Client: A tryptophan on an N-terminal strand stands out at this site on a teleost inositol-polyphosphate 5-phosphatase.

The target is: MRTRWIIHNQGLDLVNVHLFHDASNLIACNSSPSVYSGNRQKALRYVINRISDGSYAPVPFFLFGDFNFRLDTLSLVESLSRSADVQTVKKDSSNEVEKIICEEKDNDHKVLLHIETKLFAYLHEAVFREDNGRALLKYDKEITAFQDVITEEDIRFPPSSYPYSEDYNKPTQYMNTRCPSWCDRILMSHSARDVIHRDGGGGQQCGV

The starting minibinder is: MKLSRERILLLGEAQRRIAAAAREAGVDPEEVLEIPLEIPTEEEFEEELEESVERAEEEIRRRRR

Co-folded model of the target and the binder:
């Protein structure tokens, strides 16, 4: 659903976006980019092409919502497991991978990383919180396919694992069902930069 | 005119409300909903936005008939 707002003769389009998630952490690790990343890219390109198809006079636009963007998980896993012994476990009845286990070589075979279809558990999960996940930004690659038409303000919050617990009385923890990522985004056309205030003077510390 | 980050977030919330009302009313998801927003002063932005959303929601509800 797209809404067009007319403010002081300035047209502005807002589009709420919800893209499909990764169904399997194991399949997400098969390639870089993953098949899931490729499918989200096609869907988002379709949305952008509909905005820009000439049916309406062009205006600045914002895309916001749950893009379900994921980190480049193959590259991340390769980096995290560089000094680990990697074990791939397959089902006896097929060549289908059931799980991947990475063990630290010098820590009495302690499990460093454990991946199953619905499990992603990394021993040192503080890396996802530290400095708002800055060390992981290089794996946030799904947006780069759209750099010609889309921009985003700097990310100032850590990645999250979805689904989040609805129990507000408990401390926030990462869900182990997937690798944390920046799924919720606010993206804008390059022309939308002319509509917003400059990014000087006072930082905002709130997320989406 | 320039929009602050806070105003963009308010527009996003307003868009979600309108989209939800349109979905409930069976409006074609491919339709572009045009929302007039009268020229606000700094102090009037939130009030004018709420009024525009309420008018849009009422018009959408009428389409169900």
């Amino acid at each position: 659903m797209r809404t067009r707002w007319i403010i002081h003769n300035q047209g502005l389009d807002l589009v709420n976006v919800h893209l499909f998630h990764d169904a399997s952490n194991l399949i997400a690790c098969n390639s870089s980019p993953s098949v899931y990343s490729g499918n989200r890219q096609k869907a988002l390109r379709y949305v952008i092409n509909r905005i820009s198809d000439g049916s309406y006079a062009p205006v600045p636009f914002f895309l916001f919502g749950d893009f379900n963007f994921r980190l480049d998980t193959l590259s991340l896993v390769e980096s995290l497991s560089r000094s680990a012994d990697v074990q791939t476990v397959k089902k006896d009845s097929s060549n289908e991978v059931e799980k991947i286990i990475c063990e630290e070589k010098d820590n009495d075979h302690k499990v460093l990383l454990h991946i199953e279809t619905k499990l992603f558990a990394y021993l040192h999960e503080a890396v996802f919180r530290e400095d708002n996940g800055r060390a992981l930004l290089k794996y946030d690659k799904e947006i780069t396919a759209f750099q010609d038409v889309i921009t985003e303000e700097d990310i100032r919050f850590p990645p999250s694992s979805y689904p989040y617990s609805e129990d507000y009385n408990k401390p926030t923890q990462y869900m182990n069902t997937r690798c944390p990522s920046w799924c919720d985004r606010i993206l804008m056309s390059h022309s939308a930069r002319d509509v917003i205030h400059r990014d000087g003077g006072g930082g905002q510390q709130c997320g989406v | 005119m320039k929009l602050s980050r806070e105003r963009i977030l308010l527009l996003g919330e307003a868009q979600r409300r309108i989209a939800a009302a349109a979905r409930e009313a069976g409006v074609d998801p491919e339709e572009v909903l045009e929302i007039p927003l009268e020229i606000p002063t700094e102090e009037e932005f939130e009030e004018e936005l709420e009024e525009s959303v309420e008018r849009a929601e009422e018009e959408i509800r009428r389409r169900r008939r």

How do they meet?

Consultant: Everything here comes from computed structures, and no effect on binding has been measured. That tryptophan, target Trp5, touches binder Leu11, Ala14 and Ile18 in the first helix, Ile35 in the strand and Leu49 in the second helix. The binder's strand pairs with target Arg2, Arg4 and Ile6, while its N-terminal loop follows target Asp194 through His197.

Client: What happens with Pro29 to Ile and Glu30 to Trp, in the loop before the strand, plus Ile35 to Tyr?

Consultant: This variant is predicted to weaken binding. Ile29 leans further onto target Met1, and Tyr35 keeps the strand pairing while adding target Thr3. Trp30 spreads over target Met1, Arg2, Val15, Arg50 and Ile51 but forfeits a salt bridge to Arg50. That loss may matter, though the three effects cannot be separated.

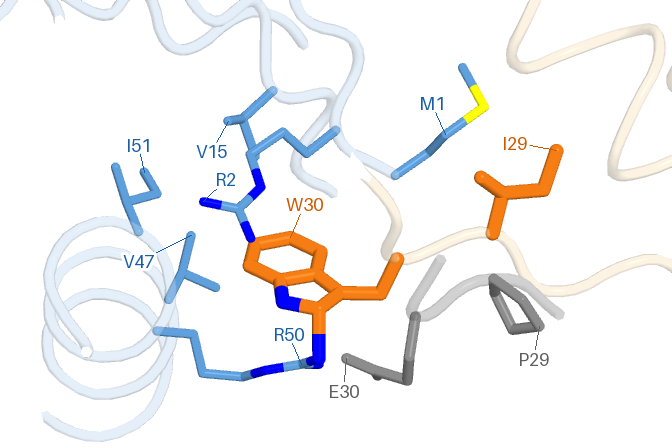
Glu30 to Trp and Pro29 to Ile, with old side chains gray, new ones orange and target residues, including Met1 and Arg50, blue. The close-ups each come from a single predicted structure, whose polar contacts are dashed; only those that persist from model to model count as bonds in the text.

Client: And Ile35 to Leu, with Leu37 to Asp in the following loop?

Consultant: Predicted affinity increases, making this the incumbent. Leu35 retains target Arg4 and Trp5, but both positions lose backbone hydrogen bonds to target Ile6. Binder Leu11 moves from target Trp5 to Ile7 and Leu14, and binder Gln15 gains a hydrogen bond to target Thr3, so the benefit may be indirect.

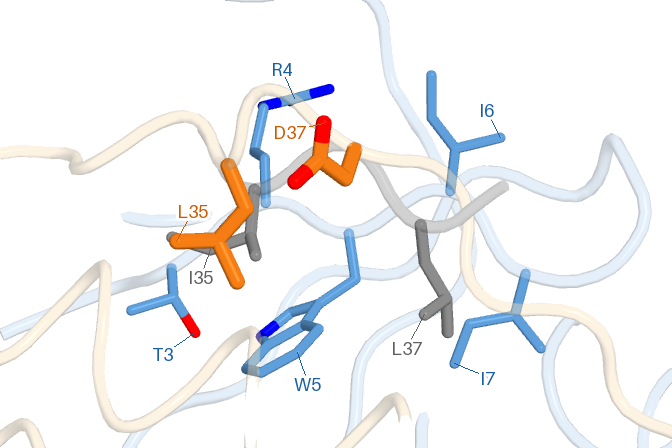
Ile35 to Leu and Leu37 to Asp beside target Thr3 through Ile7.

Client: What about Glu31 to Phe in the strand?

Consultant: It underperforms in silico. Glu31 only grazes target Met1 and Arg2, whereas Phe31 pairs its backbone with target Arg4. However, binder Gln15 loses target Val15 and Asn16, and binder Ile18 leaves Trp5, which may outweigh the gain.

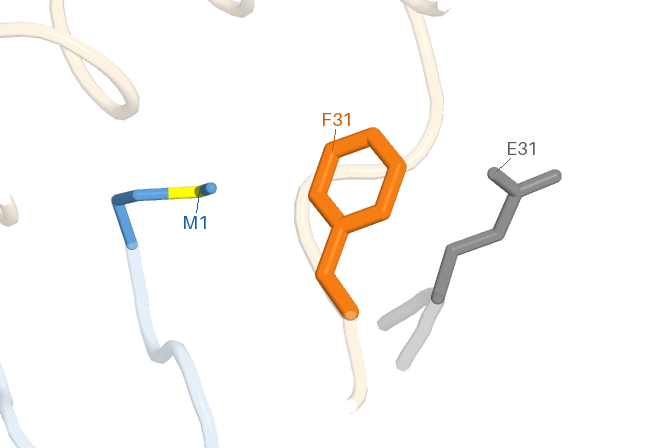
Glu31 to Phe near target Met1, with the old binder laid onto the new pose.

Client: Glu42 to Leu with Leu49 to Phe, both in the second helix?

Consultant: The pair is far less likely to bind, by the model. In the incumbent, Glu42 has no stable partner on the target and Leu49 rests against Trp5. The variant cannot be placed reliably, so crowding of the tryptophan by phenylalanine is only a guess.

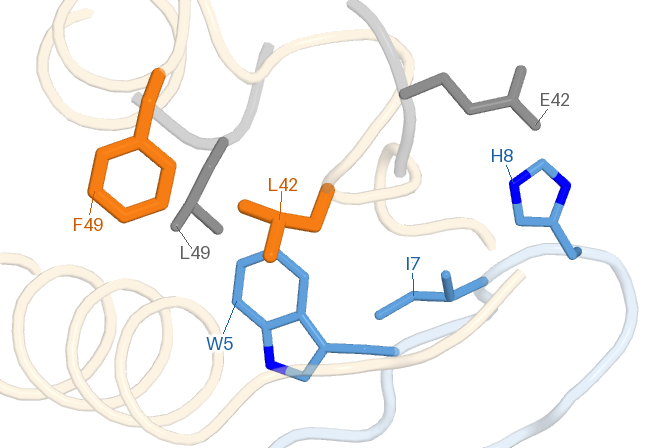
Leu49 to Phe and Glu42 to Leu, with target Trp5, Ile7 and His8.

Client: How does Gly12 to Met fare in the first helix?

Consultant: It is predicted to impair binding. Glycine hardly reaches target Phe64, while methionine settles among target Leu14, Phe62, Phe64 and Ile186. That looks chemically suitable, but binder Lys2, Leu11 and Gln15 each lose a contact, suggesting that the bulk disturbs the fit elsewhere.

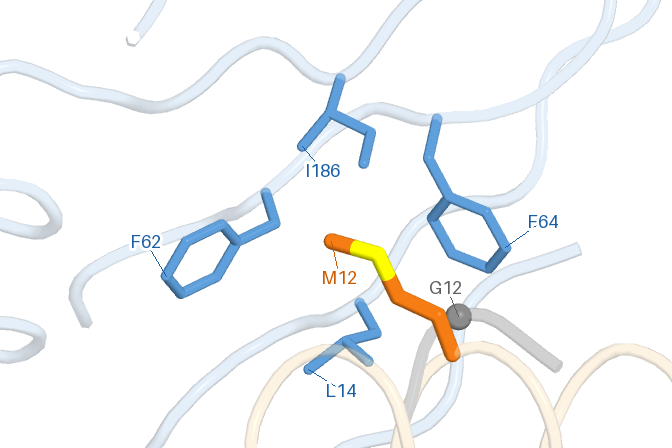
Gly12 to Met with target Leu14, Phe62, Phe64 and Ile186.

Client: And Glu30 to Ile?

Consultant: Predicted affinity decreases sharply. The salt bridge to target Arg50 gives way to a faint contact with target Thr3, and the binder shifts. The charge pair plausibly steadies this particular arrangement.

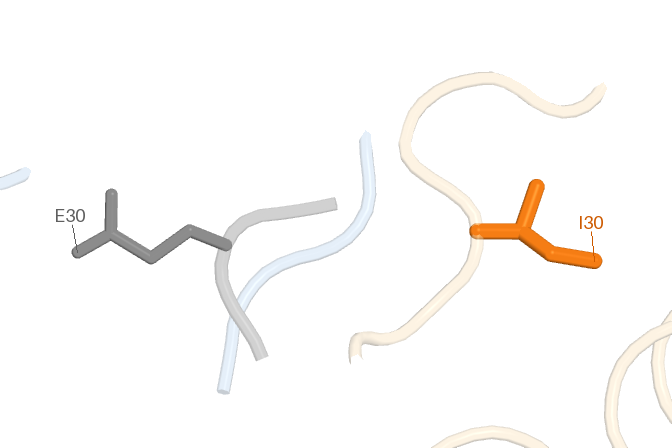
Glu30 to Ile, with the old binder laid onto the new pose.

Client: Lys2 to Pro, in the N-terminal loop?

Consultant: This is predicted to weaken binding greatly. Lys2 hydrogen-bonds to the backbone of target Asp194 and lies against target Ile196 and His197. Proline holds none of these, and the binder moves, perhaps because the ring is too short and rigid to follow that segment.

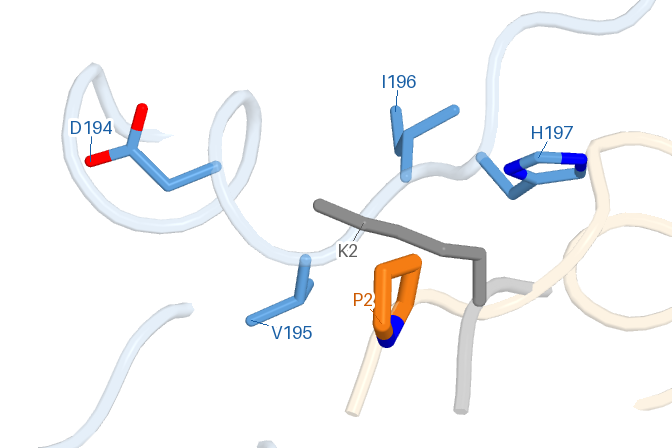
Lys2 to Pro beside target Asp194 through His197.

Client: What if Gln15 to Asn shortens that side chain in the first helix?

Consultant: The variant underperforms the incumbent in silico. Asn15 keeps hydrogen bonds to target Thr3 and Leu14 and exchanges the backbone of target Met1 for that of Asn16. Its packing shrinks to Leu14 alone, so the shorter amide may fit too loosely in this setting.

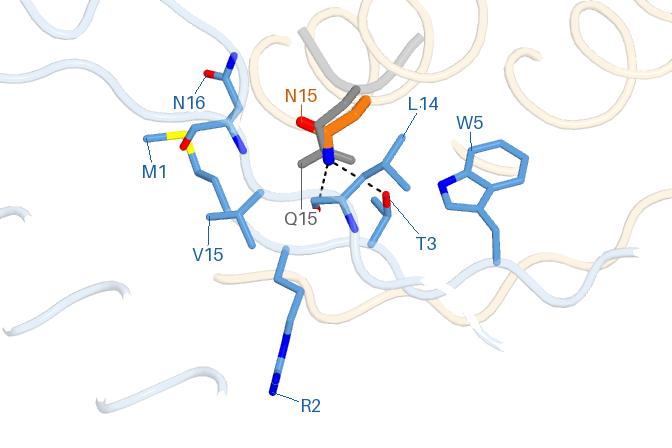
Gln15 to Asn with target Met1, Thr3, Leu14 and Asn16.

Client: Phe45 to Val, in the second helix?

Consultant: Binding is predicted to be severely impaired. Phe45 merely brushes target Ile7, yet with valine no dependable complex emerges. The contacts do not explain this; the ring might support the binder's own fold.

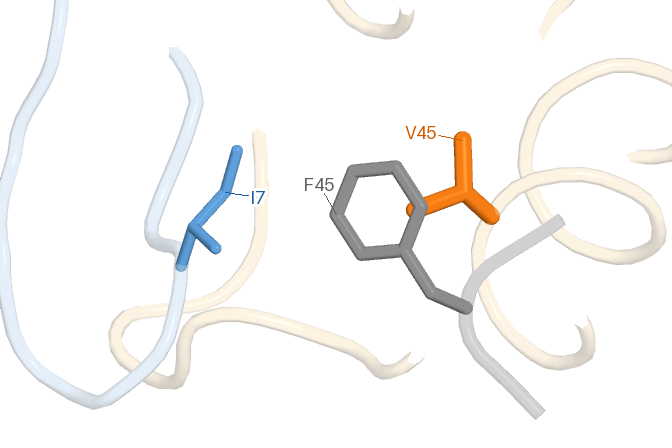
Phe45 to Val near target Ile7, with the variant laid onto the earlier pose.

Client: And Glu38 to Arg, in the loop after the strand?

Consultant: By the model, it is much less likely to bind. Glu38 touches target Ile6 and Asn9 and hydrogen-bonds to the latter's backbone. The arginine variant has no trustworthy placement, possibly because a long, positive side chain suits this loop poorly.

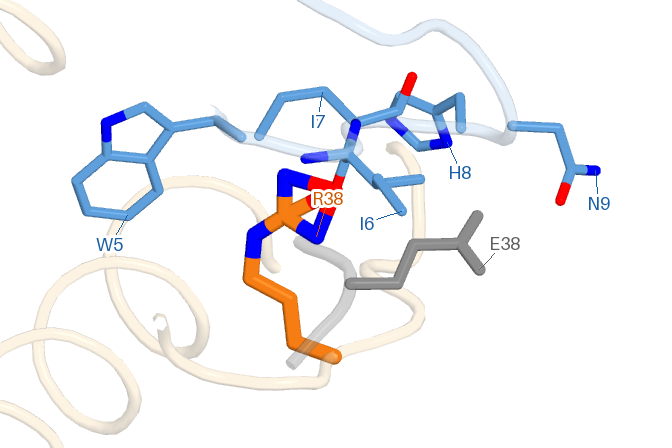
Glu38 to Arg beside target Trp5 through Asn9.

Client: What about Gly12 to Met, Gln15 to Asn and Glu31 to Phe together?

Consultant: The combination is predicted to strengthen binding and becomes the incumbent, although each mutation loses alone. The binder repositions, with Met12 against target Phe62, Phe64 and Ile186. Asn15 keeps glutamine's hydrogen bonds to target Met1, Thr3 and Leu14 and also reaches Phe64. Phe31 covers target Met1 while pairing with Arg4. Perhaps the shorter amide makes room for methionine, but no variant isolates that pair.

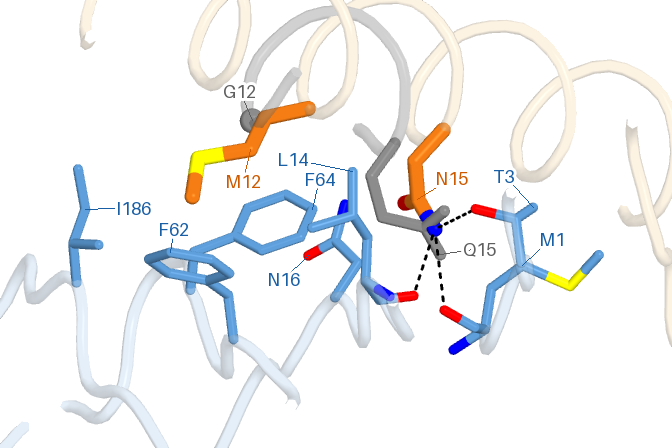
Gln15 to Asn and Gly12 to Met with target Thr3, Leu14, Phe62, Phe64 and Ile186.

Client: From there, Asn15 to Asp with Glu38 to Arg?

Consultant: Predicted affinity falls steeply. Asp15 still bonds to target Thr3 but loses the backbones of target Met1 and Leu14, plausibly because a carboxylate cannot donate hydrogen bonds. Position 38 goes from skimming target His8 to bonding with it through the backbone. Given arginine's earlier result, either mutation could be responsible.

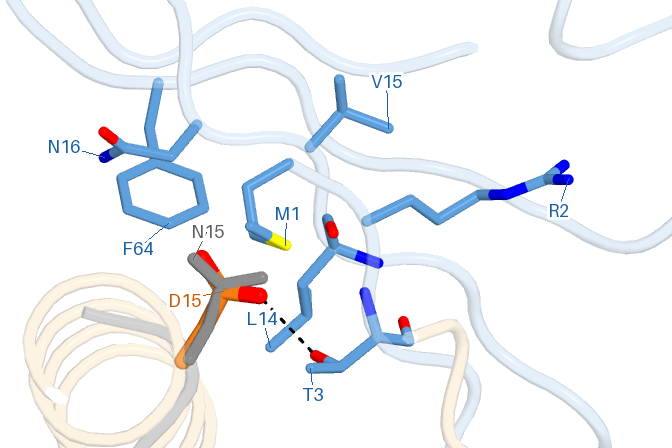
Asn15 to Asp with target Met1, Thr3, Leu14 and Phe64.

Client: Pro29 to Gln, before the strand?

Consultant: It outperforms in silico and is carried forward. Gln29 has less contact with target Met1 than proline does. Elsewhere, binder Met1 gains a backbone hydrogen bond to target Gln10, and binder Glu30 nestles against target Arg2. A more flexible loop may allow these adjustments.

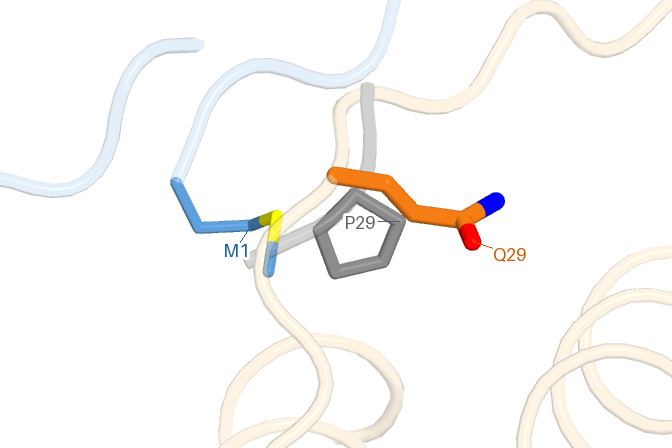
Pro29 to Gln beside target Met1.

Client: How does Glu30 to Ile do on this incumbent?

Consultant: Predicted affinity is essentially unchanged. Glu30 now forms its salt bridge with target Arg2 rather than Arg50, and isoleucine loses the bridge but stays against Arg2. The charge apparently matters less in this arrangement.

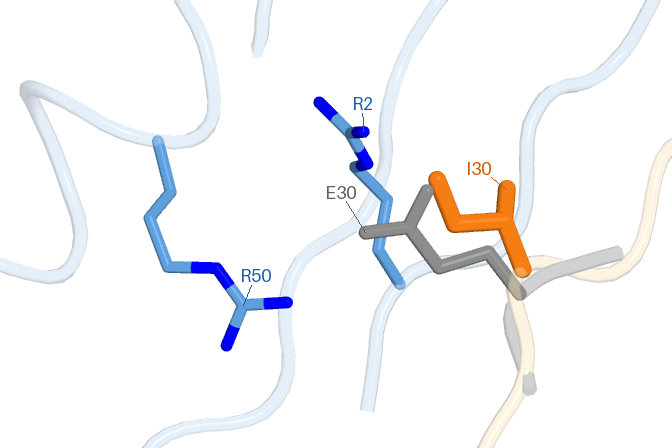
Glu30 to Ile with target Arg2 and Arg50.

Client: Val32 to Ile in the strand, with Glu43 to Asp and Ser52 to Ala in the second helix?

Consultant: The variant ties in silico, so the incumbent stays. Position 32 still meets target Ile6, position 52 still meets Trp5, and neither acid at 43 engages the target steadily.

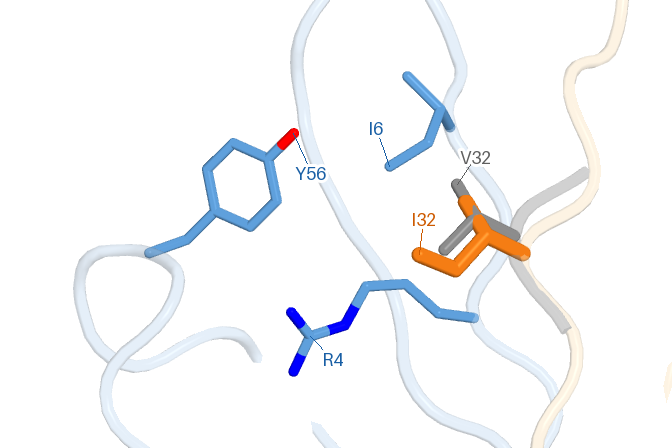
Val32 to Ile with target Arg4, Ile6 and Tyr56.

Client: Ala25 to Leu in the first helix, together with Glu30 to Ile?

Consultant: This pair is predicted to impair binding. Ile30 again touches target Arg2 without the salt bridge, and neither residue at 25 has a lasting target contact. Since Ile30 alone is neutral here, Leu25 or the combination seems responsible, for reasons the contacts do not show.

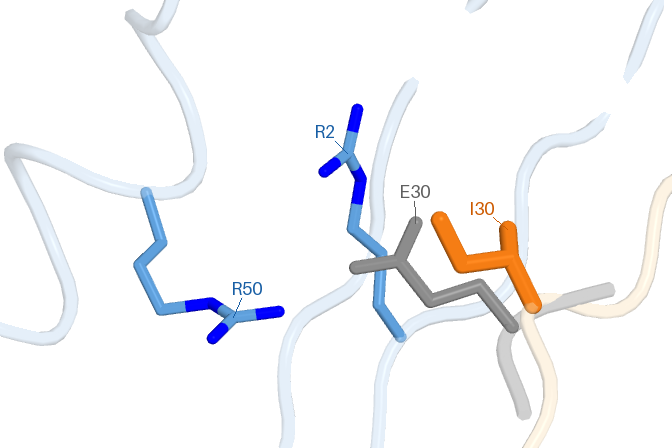
Glu30 to Ile near target Arg2 and Arg50.

Client: And Val32 to Ile alone?

Consultant: It is about as likely to bind as the incumbent, by the model, and is not kept. The longer side chain adds target Tyr56 to the Ile6 contact, with no evident benefit.

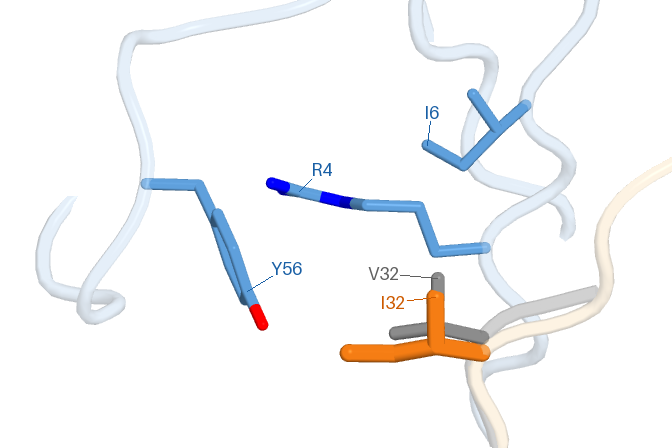
Val32 to Ile beside target Arg4, Ile6 and Tyr56.

Client: Which design is best overall?

Consultant: The one carrying Gly12 to Met, Gln15 to Asn, Pro29 to Gln, Glu31 to Phe, Ile35 to Leu and Leu37 to Asp. It far outperforms the start in silico, with a confidently modelled interface.

Its sequence is: MKLSRERILLLMEANRRIAAAAREAGVDQEFVLELPDEIPTEEEFEEELEESVERAEEEIRRRRR

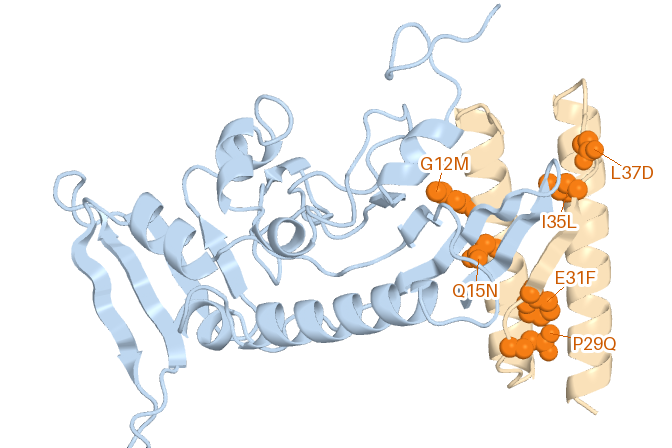
The final complex, with the target pale blue, the binder pale orange and side chains that differ from the start as orange spheres.

Client: So what does this target want from a binder?

Consultant: The predictions favor a hydrophobic strand, with binder Phe31, Leu33 and Leu35 pairing along target Arg2, Arg4 and Ile6, and Asp37 bonding to target His8. Binder leucines 11, 33, 35 and 49 surround target Trp5, while binder Ile8 and Met12 cover the nonpolar patch around target Phe62. Position 15 suits a neutral amide, and Met12, Asn15 and Phe31 are favored together but not singly.

They also favor keeping binder Lys2 and Leu3 along target Asp194 through His197, glutamine at 29 and phenylalanine at 45. They argue against proline at 2, arginine at 38, and Leu42 combined with Phe49. Glutamate at 30 appears important while it pairs with target Arg50 but replaceable by isoleucine later, so each mutation is best judged alongside its neighbors.